How does a small helical protein hold on to a surface crowded with negative charge? The site on this target, a DUF4178 domain-containing protein from Flavobacteriaceae, is a patch of strands and loops rich in aspartate and glutamate. These side chains are comfortable in water, and a binder that covers them must make up for the water it displaces.

The target sequence is: MGFFDLFKNNKEKEEKHYDPTNIKITDLEKGYLLDYDLETWTVTKMSEYDWGNNFFTREFTIESKGKKRFLHIEDDDELIITLSEELKYRKLGTTVTTYIENNGKPPKEISYQDITYYLDEEASGYYRNVEAENWEELISFDYLNEDENKCLTIEQWDENDFEASVGKTLKTFEISNILPSYNE

The starting design, a 65-residue minibinder, is: MAELLKFMRKQMRRLRREGLDGISVSEFFSRFERAAQEAGFTLAEIEALRQTSRARRLIASFTRQ

Computed backbone of the complex, before any changes:
Amino acid sequence: MGFFDLFKNNKEKEEKHYDPTNIKITDLEKGYLLDYDLETWTVTKMSEYDWGNNFFTREFTIESKGKKRFLHIEDDDELIITLSEELKYRKLGTTVTTYIENNGKPPKEISYQDITYYLDEEASGYYRNVEAENWEELISFDYLNEDENKCLTIEQWDENDFEASVGKTLKTFEISNILPSYNE
Amino acid sequence: MAELLKFMRKQMRRLRREGLDGISVSEFFSRFERAAQEAGFTLAEIEALRQTSRARRLIASFTRQ
């Protein structure tokens, strides 16, 4: 068995009988639809992160009614799903941004909207939109709250180029009704 | 296993506040194993966590500081 995606058909045929309703979150691609939080979202971009040592993660930009989210998939020992949204750098607050200016990297703990986020991992890697030719180097600073169900990430793309996001861990059942083509 | 991983993260936070991030893998694990046993985790549980890819990456990140 071990088949690949063979949705070409013409038929047919040759092809075996497939059940597209059994699409897993690890099979997402640009143009797919999914349901989350009582809305249908479209995957508008697929990206990869290369963290070294043959460790890759994928990130999908999803959009619904002008809202944009980032769905990060780590499929390794276990499946970890994170849904996040952009956090404007200045919204981190002057305590954090001044620390970065003075130290060249974020602090070990960040307070944001009355939640304390603790540095969990600092990792160097490369990012690529799968449609692009080139990889871009980054350093990611990943933070978790005490209960480990909320996250904050600061990505450094250059000495003075930082981006942030806030998000939460999802359970697999929170993403449903995955449909392959987006041509309605 | 989720509880032990959470415990390990708490130990890392504690050590960071003491300025002890960047210690060797051996020294971190010695401290972590002792603390985890005192908290009631078994050696089998600790070894199982140590073998996970997630724990290995977190320890590597912590000890590279």
């Amino acid at each position: 068995m071990g088949f690949f995606d063979l949705f070409k058909n013409n038929k047919e045929k040759e092809e075996k009988h497939y059940d597209p309703t059994n699409i897993k979150i690890t099979d997402l691609e640009k143009g797919y639809l999914l349901d989350y939080d009582l809305e249908t979202w479209t995957v508008t971009k697929m990206s990869e992160y290369d963290w070294g040592n043959n460790f890759f993660t994928r990130e999908f930009t999803i959009e619904s009614k002008g809202k944009k989210r980032f769905l990060h998939i780590e499929d390794d020992d276990e499946l970890i799903i994170t849904l996040s949204e952009e956090l404007k750098y200045r919204k981190l607050g002057t305590t954090v941004t001044t620390y970065i200016e003075n130290n060249g990297k974020p602090p070990k703990e960040i307070s944001y909207q009355d939640i304390t986020y603790y540095l969990d991992e600092e990792a160097s890697g490369y990012y690529r939109n799968v449609e692009a030719e080139n990889w871009e180097e980054l350093i990611s600073f990943d933070y978790l709250n005490e209960d480990e169900n909320k996250c904050l990430t600061i990505e450094q793309w250059d000495e003075n180029d930082f981006e942030a996001s806030v998000g939460k861990t999802l359970k697999t059942f929170e993403i449903s009704n995955i449909l392959p083509s987006y041509n309605e | 296993m989720a509880e032990l991983l959470k415990f390990m993260r708490k130990q890392m936070r504690r050590l960071r506040r003491e300025g002890l991030d960047g210690i060797s893998v051996s020294e971190f694990f010695s401290r972590f194993e002792r603390a985890a046993q005192e908290a009631g985790f078994t050696l089998a549980e600790i070894e199982a966590l140590r073998q996970t890819s997630r724990a290995r990456r977190l320890i590597a990140s912590f000890t590279r500081q």

All structures and outcomes here are computed predictions about the interface, not measurements.

At the start, helices 1 and 4 of the binder face the target. From helix 1, Arg9 forms salt bridges with target Asp120 and Glu148, while Lys6, Arg13, Arg16 and Arg17 make neighboring contacts. From helix 4, Arg54 and Arg57 meet the acids around target Glu74, and Leu58 rests against target Asp120 and Glu121. Each variant is made from, and compared with, the working design, meaning the best one so far.

What happens on changing arginine 13 to tryptophan, in helix 1? Predicted binding stays about the same, and the substitution is not kept. Both side chains lie against target Tyr118, and the larger indole also reaches target Glu146. Helix 4 gains contacts too, so a longer list of contacts need not mean a better design.

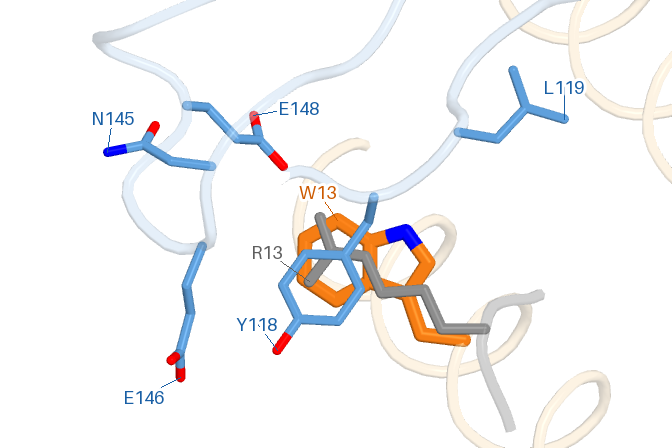
Arginine 13 (gray) to tryptophan (orange), with target residues including Tyr118 and Glu146 in blue. In every panel, a dashed line is a polar contact in that particular model; the discussion ignores those that don't recur across predictions.

What about arginine 13 to phenylalanine, together with serine 61 to asparagine in helix 4? This variant is predicted to bind far worse. It cannot be placed reliably on the target, so its contacts are unknown. Ser61 normally hydrogen-bonds to the backbone of target Glu122. Since position 13 tolerates tryptophan, disturbing that bond is a plausible cause, though the substitutions are not tested separately.

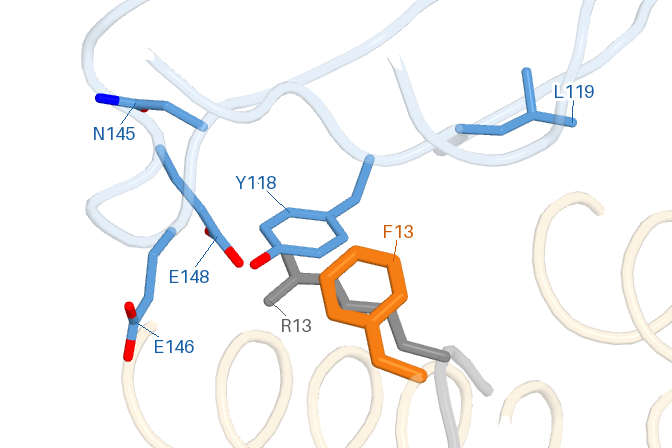
Arginine 13 to phenylalanine, shown with target Tyr118, Glu146 and Glu148.

How does the design respond to changing arginine 54 to asparagine, in helix 4? Predicted affinity falls steeply, and no dependable complex emerges. Arg54 forms salt bridges with target Glu74 and Glu121, and its backbone hydrogen-bonds to target Asp77. A short, neutral amide probably lacks both the reach and the charge to serve this acidic cluster.

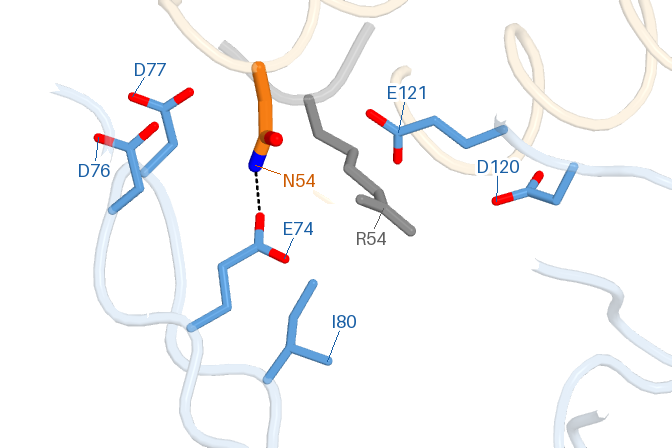
Arginine 54 to asparagine, among target Glu74, Asp77, Ile80 and Glu121.

What follows from changing arginine 9 to histidine and leucine 58 to isoleucine? The pair is predicted to impair binding severely, leaving the binder's position uncertain. Arg9 lies along target Leu144 while pairing with target Asp120 and Glu148, a role that a shorter, mostly uncharged histidine is unlikely to fill. The change at 58 is chemically milder, but this variant alone cannot divide the blame.

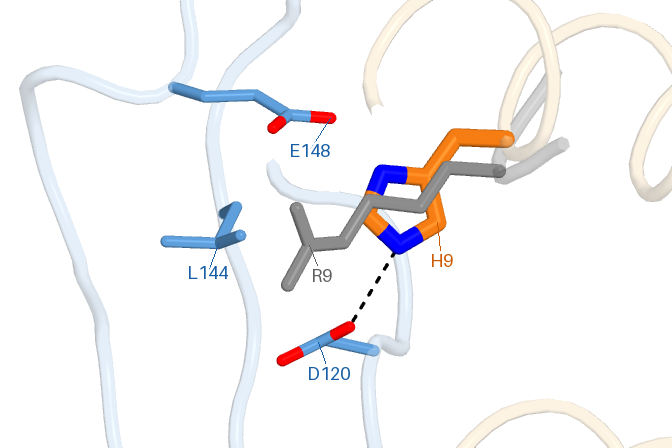
Arginine 9 to histidine, with target Asp120, Leu144 and Glu148.

What if lysine 6 goes to histidine and leucine 58 to histidine? The result is predicted to bind much worse and has no trustworthy placement. Lys6 forms a salt bridge with target Asp147 and touches target Glu148, while Leu58 covers target Asp120 and Glu121. Histidine may offer too little charge at the first position, an awkward polar ring at the second, or both.

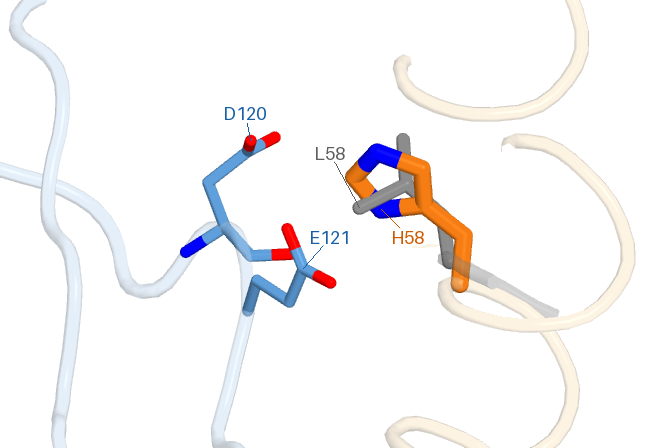
Leucine 58 to histidine, beside target Asp120 and Glu121.

How does leucine 58 to aspartate fare on its own? Predicted affinity drops sharply, with no reliable bound arrangement. The substitution puts a carboxylate where a nonpolar side chain meets target Asp120 and Glu121. Charge repulsion and lost packing are the likely reasons.

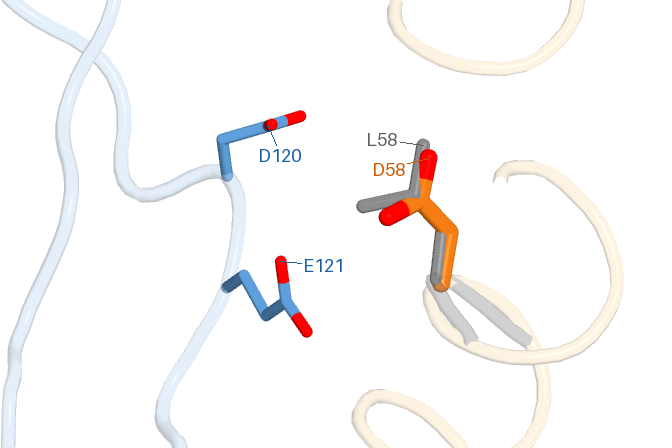
Leucine 58 to aspartate, laid onto the earlier design's pose beside target Asp120 and Glu121.

What comes of changing arginine 16 to leucine and arginine 57 to isoleucine? Together they are predicted to impair binding greatly, and the modelled complex becomes unreliable. Arg16 hydrogen-bonds to the backbone of target Leu119. Arg57 leans on target Phe55 and pairs with target Glu74 and Asp76. Hydrocarbon side chains cannot replace those polar interactions, and either loss could matter.

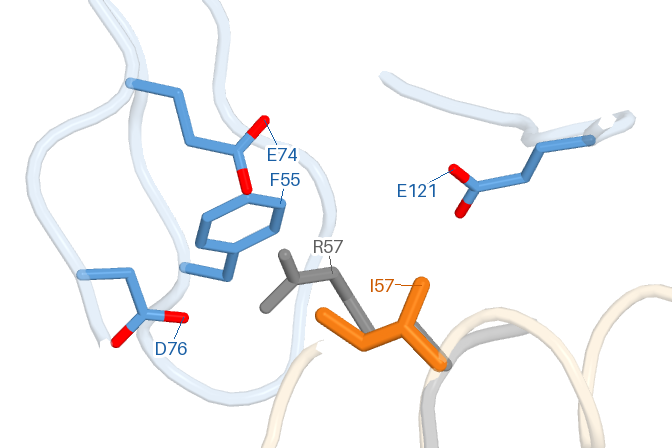
Arginine 57 to isoleucine, laid onto the earlier design's pose with target Phe55, Glu74, Asp76 and Glu121.

And arginine 13 to methionine with leucine 58 to alanine? This variant is predicted to bind far worse, and where it would sit is unclear. Methionine could plausibly still lie against target Tyr118, whereas alanine removes most of the side chain that meets target Asp120 and Glu121. Lost bulk at 58 is the likelier explanation, although it is not isolated.

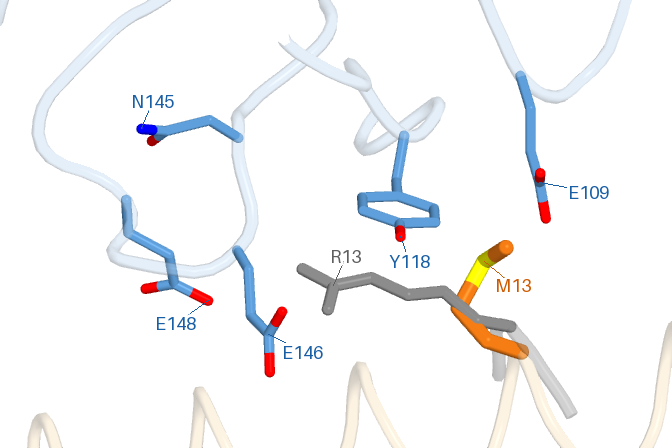
Arginine 13 to methionine, with target residues including Glu109, Tyr118 and Glu146.

What does changing arginine 17 to lysine do in helix 1? Predicted affinity is essentially unchanged, so the starting sequence remains the working design. The salt bridge with target Glu109 dwindles to a glancing contact, and target Glu121 trades binder Arg54 for Arg57 as its partner. The bridge from position 17 seems to contribute little.

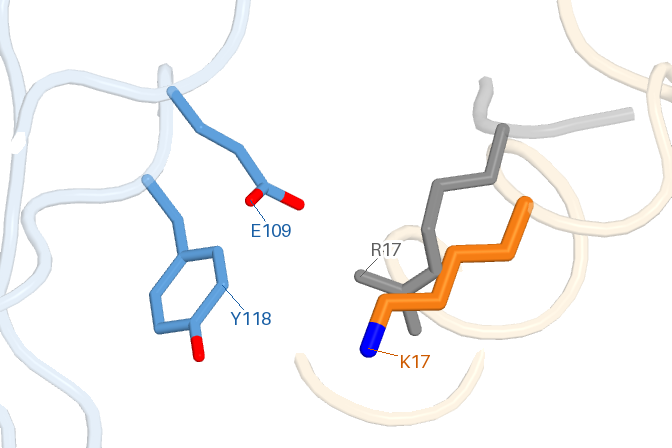
Arginine 17 to lysine, with target Glu109 and Tyr118.

What happens when serine 61 goes to tyrosine and arginine 64 to lysine, near the end of helix 4? Predicted affinity falls a long way, and no convincing complex forms. Arg64 only grazes target Glu122, while Ser61 bonds to that residue's backbone. A bulky ring may not fit where a small hydroxyl approaches the strand. That would agree with the asparagine variant, though both carry a second substitution.

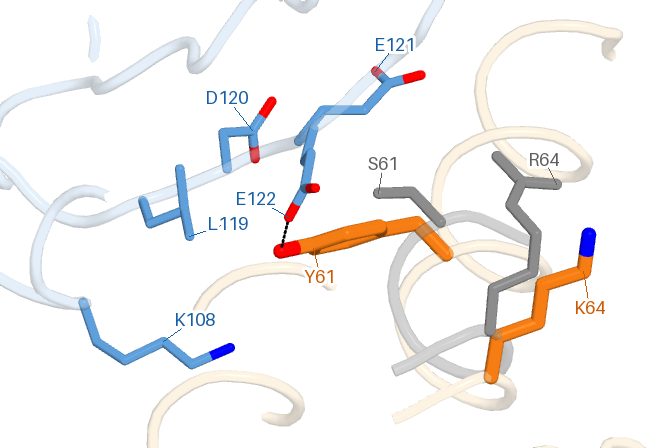
Serine 61 to tyrosine and arginine 64 to lysine, with target Lys108 and Leu119 through Glu122.

How do lysine 6 to arginine and arginine 16 to histidine act together? They are predicted to impair binding heavily. Arg6 exchanges the salt bridge with target Asp147 for hydrogen bonds to the backbone of target Glu146 and Asp147. His16 touches target Lys108 and lacks the bond to target Leu119, and binder Arg17 loses its salt bridge. Weaker charge pairing along helix 1 may contribute, but the contacts do not clearly explain so large a loss.

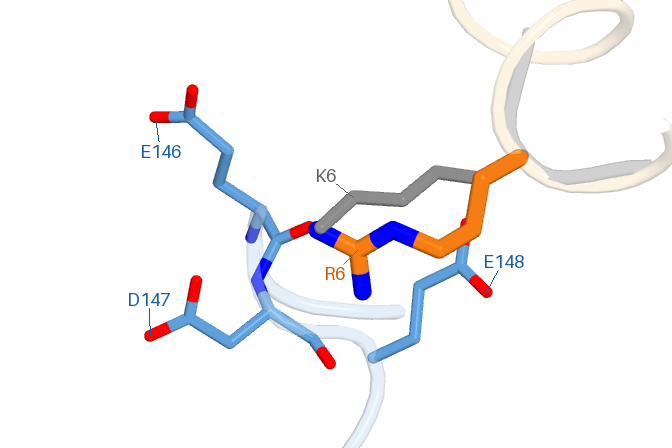
Lysine 6 to arginine, with target Glu146, Asp147 and Glu148.

What is the effect of changing arginine 54 to lysine and leucine 58 to isoleucine? This variant is predicted to bind better and becomes the working design. Lys54 keeps the bridges to target Glu74 and Glu121 and the backbone bond to target Asp77, and it adds contact with target Ile80. Ile58 covers the same residues as leucine. Binder Thr52 now meets target Asp77, and Arg57 also pairs with target Glu121.

Meanwhile binder Arg16, Arg17 and Asp21 lose their polar links to the target, and Arg16 sits near the like charge of target Lys108. A better seat for helix 4 may outweigh these costs, though neither substitution can claim the gain alone. Since isoleucine is acceptable here, histidine 9 looks the likelier cause of its earlier pair's failure.

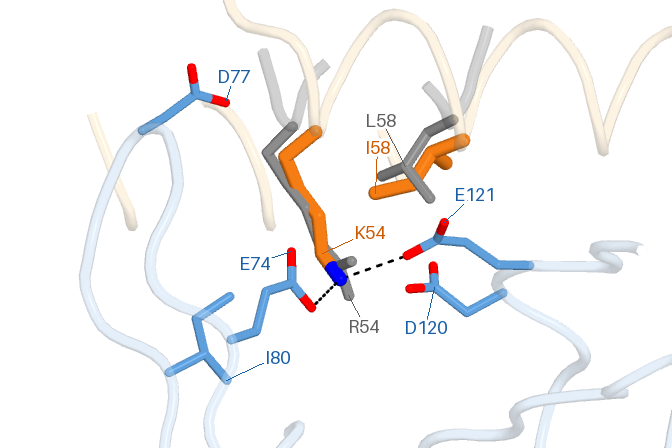
Arginine 54 to lysine and leucine 58 to isoleucine, with target Glu74, Asp77, Ile80, Asp120 and Glu121.

What if lysine 6 goes to arginine and lysine 54 back to arginine? Predicted affinity falls, so both lysines stay. Position 6 touches target Glu148 either way. Arg54 retains contact with target Asp77 and Ile80 but lacks the bridges to target Glu74 and Glu121. Arginine makes those bridges in the starting design, so any preference for lysine may depend on its neighbors, including Ile58.

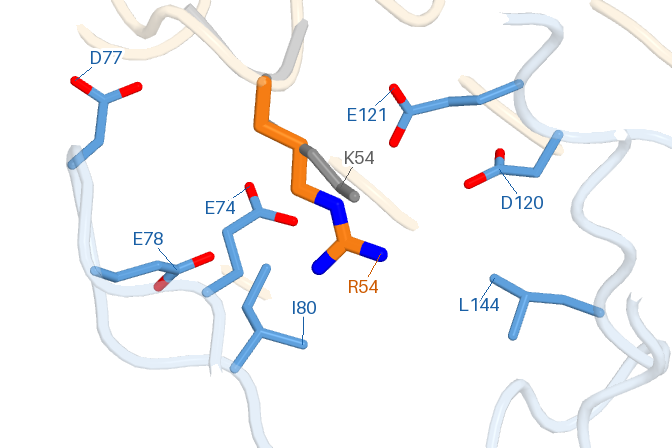
Lysine 54 to arginine, with target residues including Glu74, Asp77, Ile80 and Glu121.

How about glutamate 18 to arginine, in helix 1, with isoleucine 58 back to leucine? The variant is predicted to bind worse and is set aside. Neither residue at 18 has a lasting target contact, and position 58 keeps its partners. The polar links from binder Arg16, Arg17 and Asp21 return, while Thr52 and Lys54 lose their packing against target Asp77 and Ile80. This suggests that side-chain shape at 58 influences how the whole binder settles, although an effect from 18 cannot be excluded.

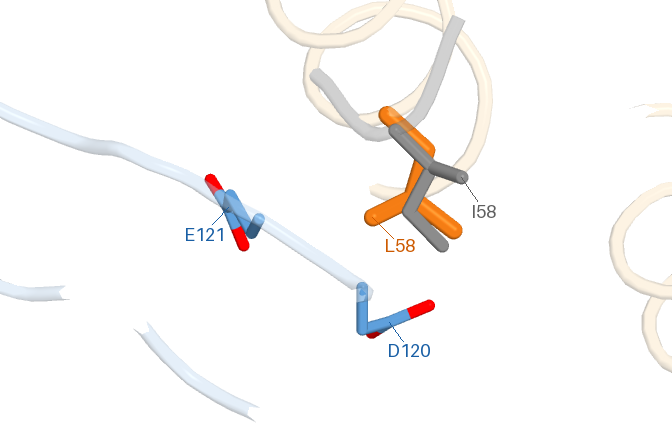
Isoleucine 58 to leucine, beside target Asp120 and Glu121.

What results from changing aspartate 21 to methionine, in a loop, and arginine 64 to glutamate? The pair is predicted to impair binding and is not kept. In the working design, Arg64 hydrogen-bonds to the backbone of target Glu122 and Asp21 just brushes target Lys108. Neither replacement holds a contact. The lost bond and a new acid near target Glu122 may outweigh the relief of binder Arg16 no longer sitting close to target Lys108.

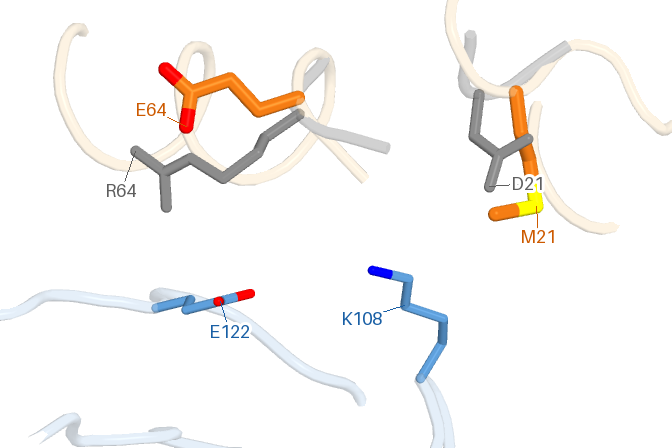
Arginine 64 to glutamate and aspartate 21 to methionine, with target Lys108 and Glu122.

What about methionine 12 to isoleucine in helix 1, with glutamine 37 to arginine in helix 2? Predicted affinity rises, and both substitutions enter the working design. Neither position steadily touches the target before or after, but binder Arg16 regains its bond to the backbone of target Leu119. Altered packing within the binder or a more positive overall charge could help, though the contacts do not settle the cause.

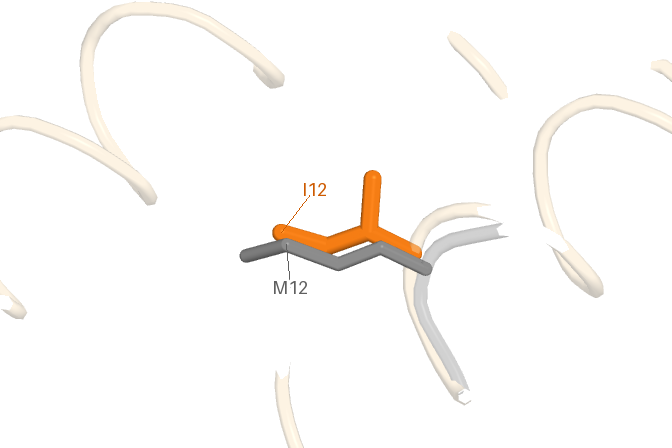
Methionine 12 to isoleucine, with no target residue near enough to be drawn.

How does the working design take lysine 6 to arginine with threonine 52 to isoleucine? It is predicted to bind worse, so neither substitution is carried forward. Arg6 adds hydrogen bonds to the backbone of target Glu146 and Asp147. Ile52, in the loop before helix 4, touches target Asp77 as threonine does. However, binder Lys54 loses its backbone bond to that aspartate while gaining contact with target Glu121, which may signal a less favorable seating of the helix.

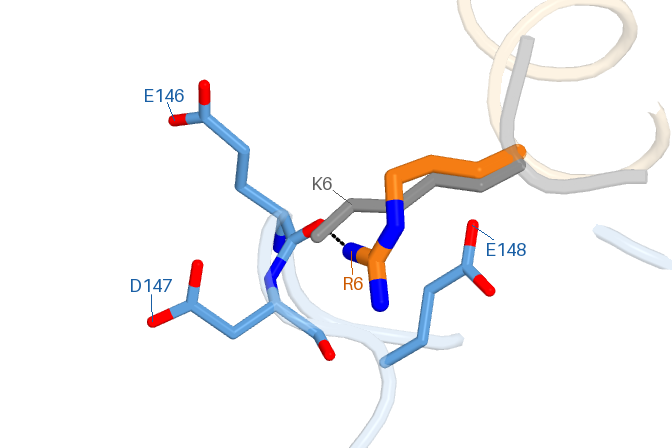
Lysine 6 to arginine, beside target Glu146, Asp147 and Glu148.

What does changing arginine 17 to alanine do? It is predicted to improve binding and is kept. By this stage Arg17 has no persistent target contact, and alanine makes none either, so the contacts do not explain the gain. Alanine's strong preference for helices may help, and the earlier lysine variant also suggests that arginine is dispensable here.

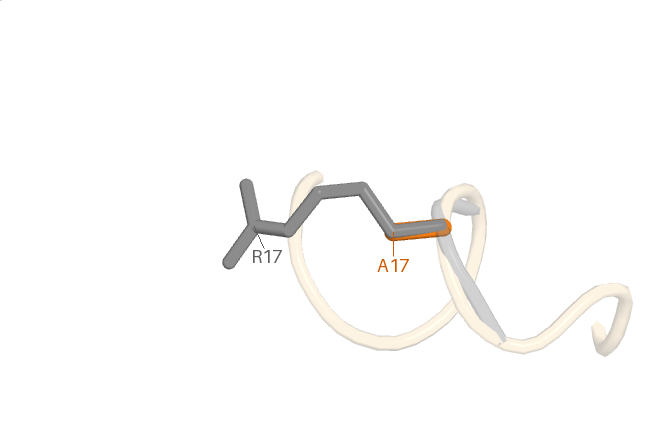
Arginine 17 to alanine, with no target residue close enough to appear.

The best design overall carries five substitutions: methionine 12 to isoleucine, arginine 17 to alanine, glutamine 37 to arginine, arginine 54 to lysine and leucine 58 to isoleucine. It is predicted to bind far better than the start, and its interface is modelled with confidence.

Its sequence is: MAELLKFMRKQIRRLRAEGLDGISVSEFFSRFERAAREAGFTLAEIEALRQTSKARRIIASFTRQ

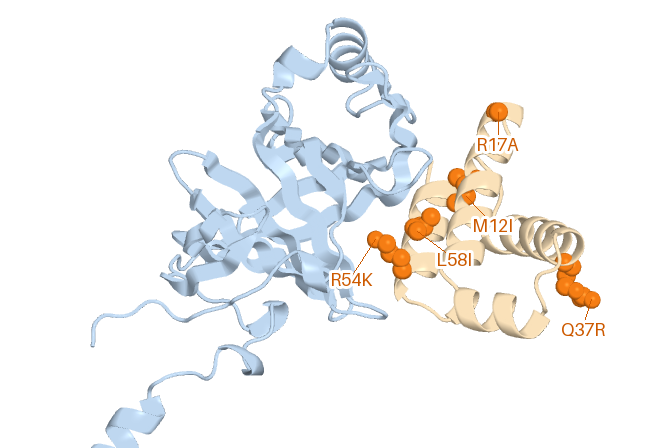
The whole final complex, with the target in pale blue, the binder in pale orange and side chains that differ from the start as orange spheres.

For this target, the predictions favor long, positively charged side chains placed where they can reach its acids. Binder Arg9 serves target Asp120 and Glu148, Lys54 serves target Glu74 and Glu121, and Arg57 pairs with target Glu74, Asp76 and Glu121 while lying against target Phe55. Position 58 does best with a branched nonpolar side chain, particularly isoleucine alongside Lys54. The predictions also favor keeping Arg16 and the small Ser61, which bond to the target's backbone at Leu119 and Glu122, although that evidence comes from paired substitutions. Position 13 accepts arginine or tryptophan against target Tyr118.

The clearest things to avoid are a short, neutral residue at 54 and an acid at 58. Paired substitutions also argue against removing the charge at 9 or 57, placing alanine or histidine at 58, enlarging 61 or making 64 acidic, and every variant with arginine at 6 is predicted to bind worse. Positions without steady target contacts still deserve attention, since alanine at 17 and the paired changes at 12 and 37 raise predicted affinity.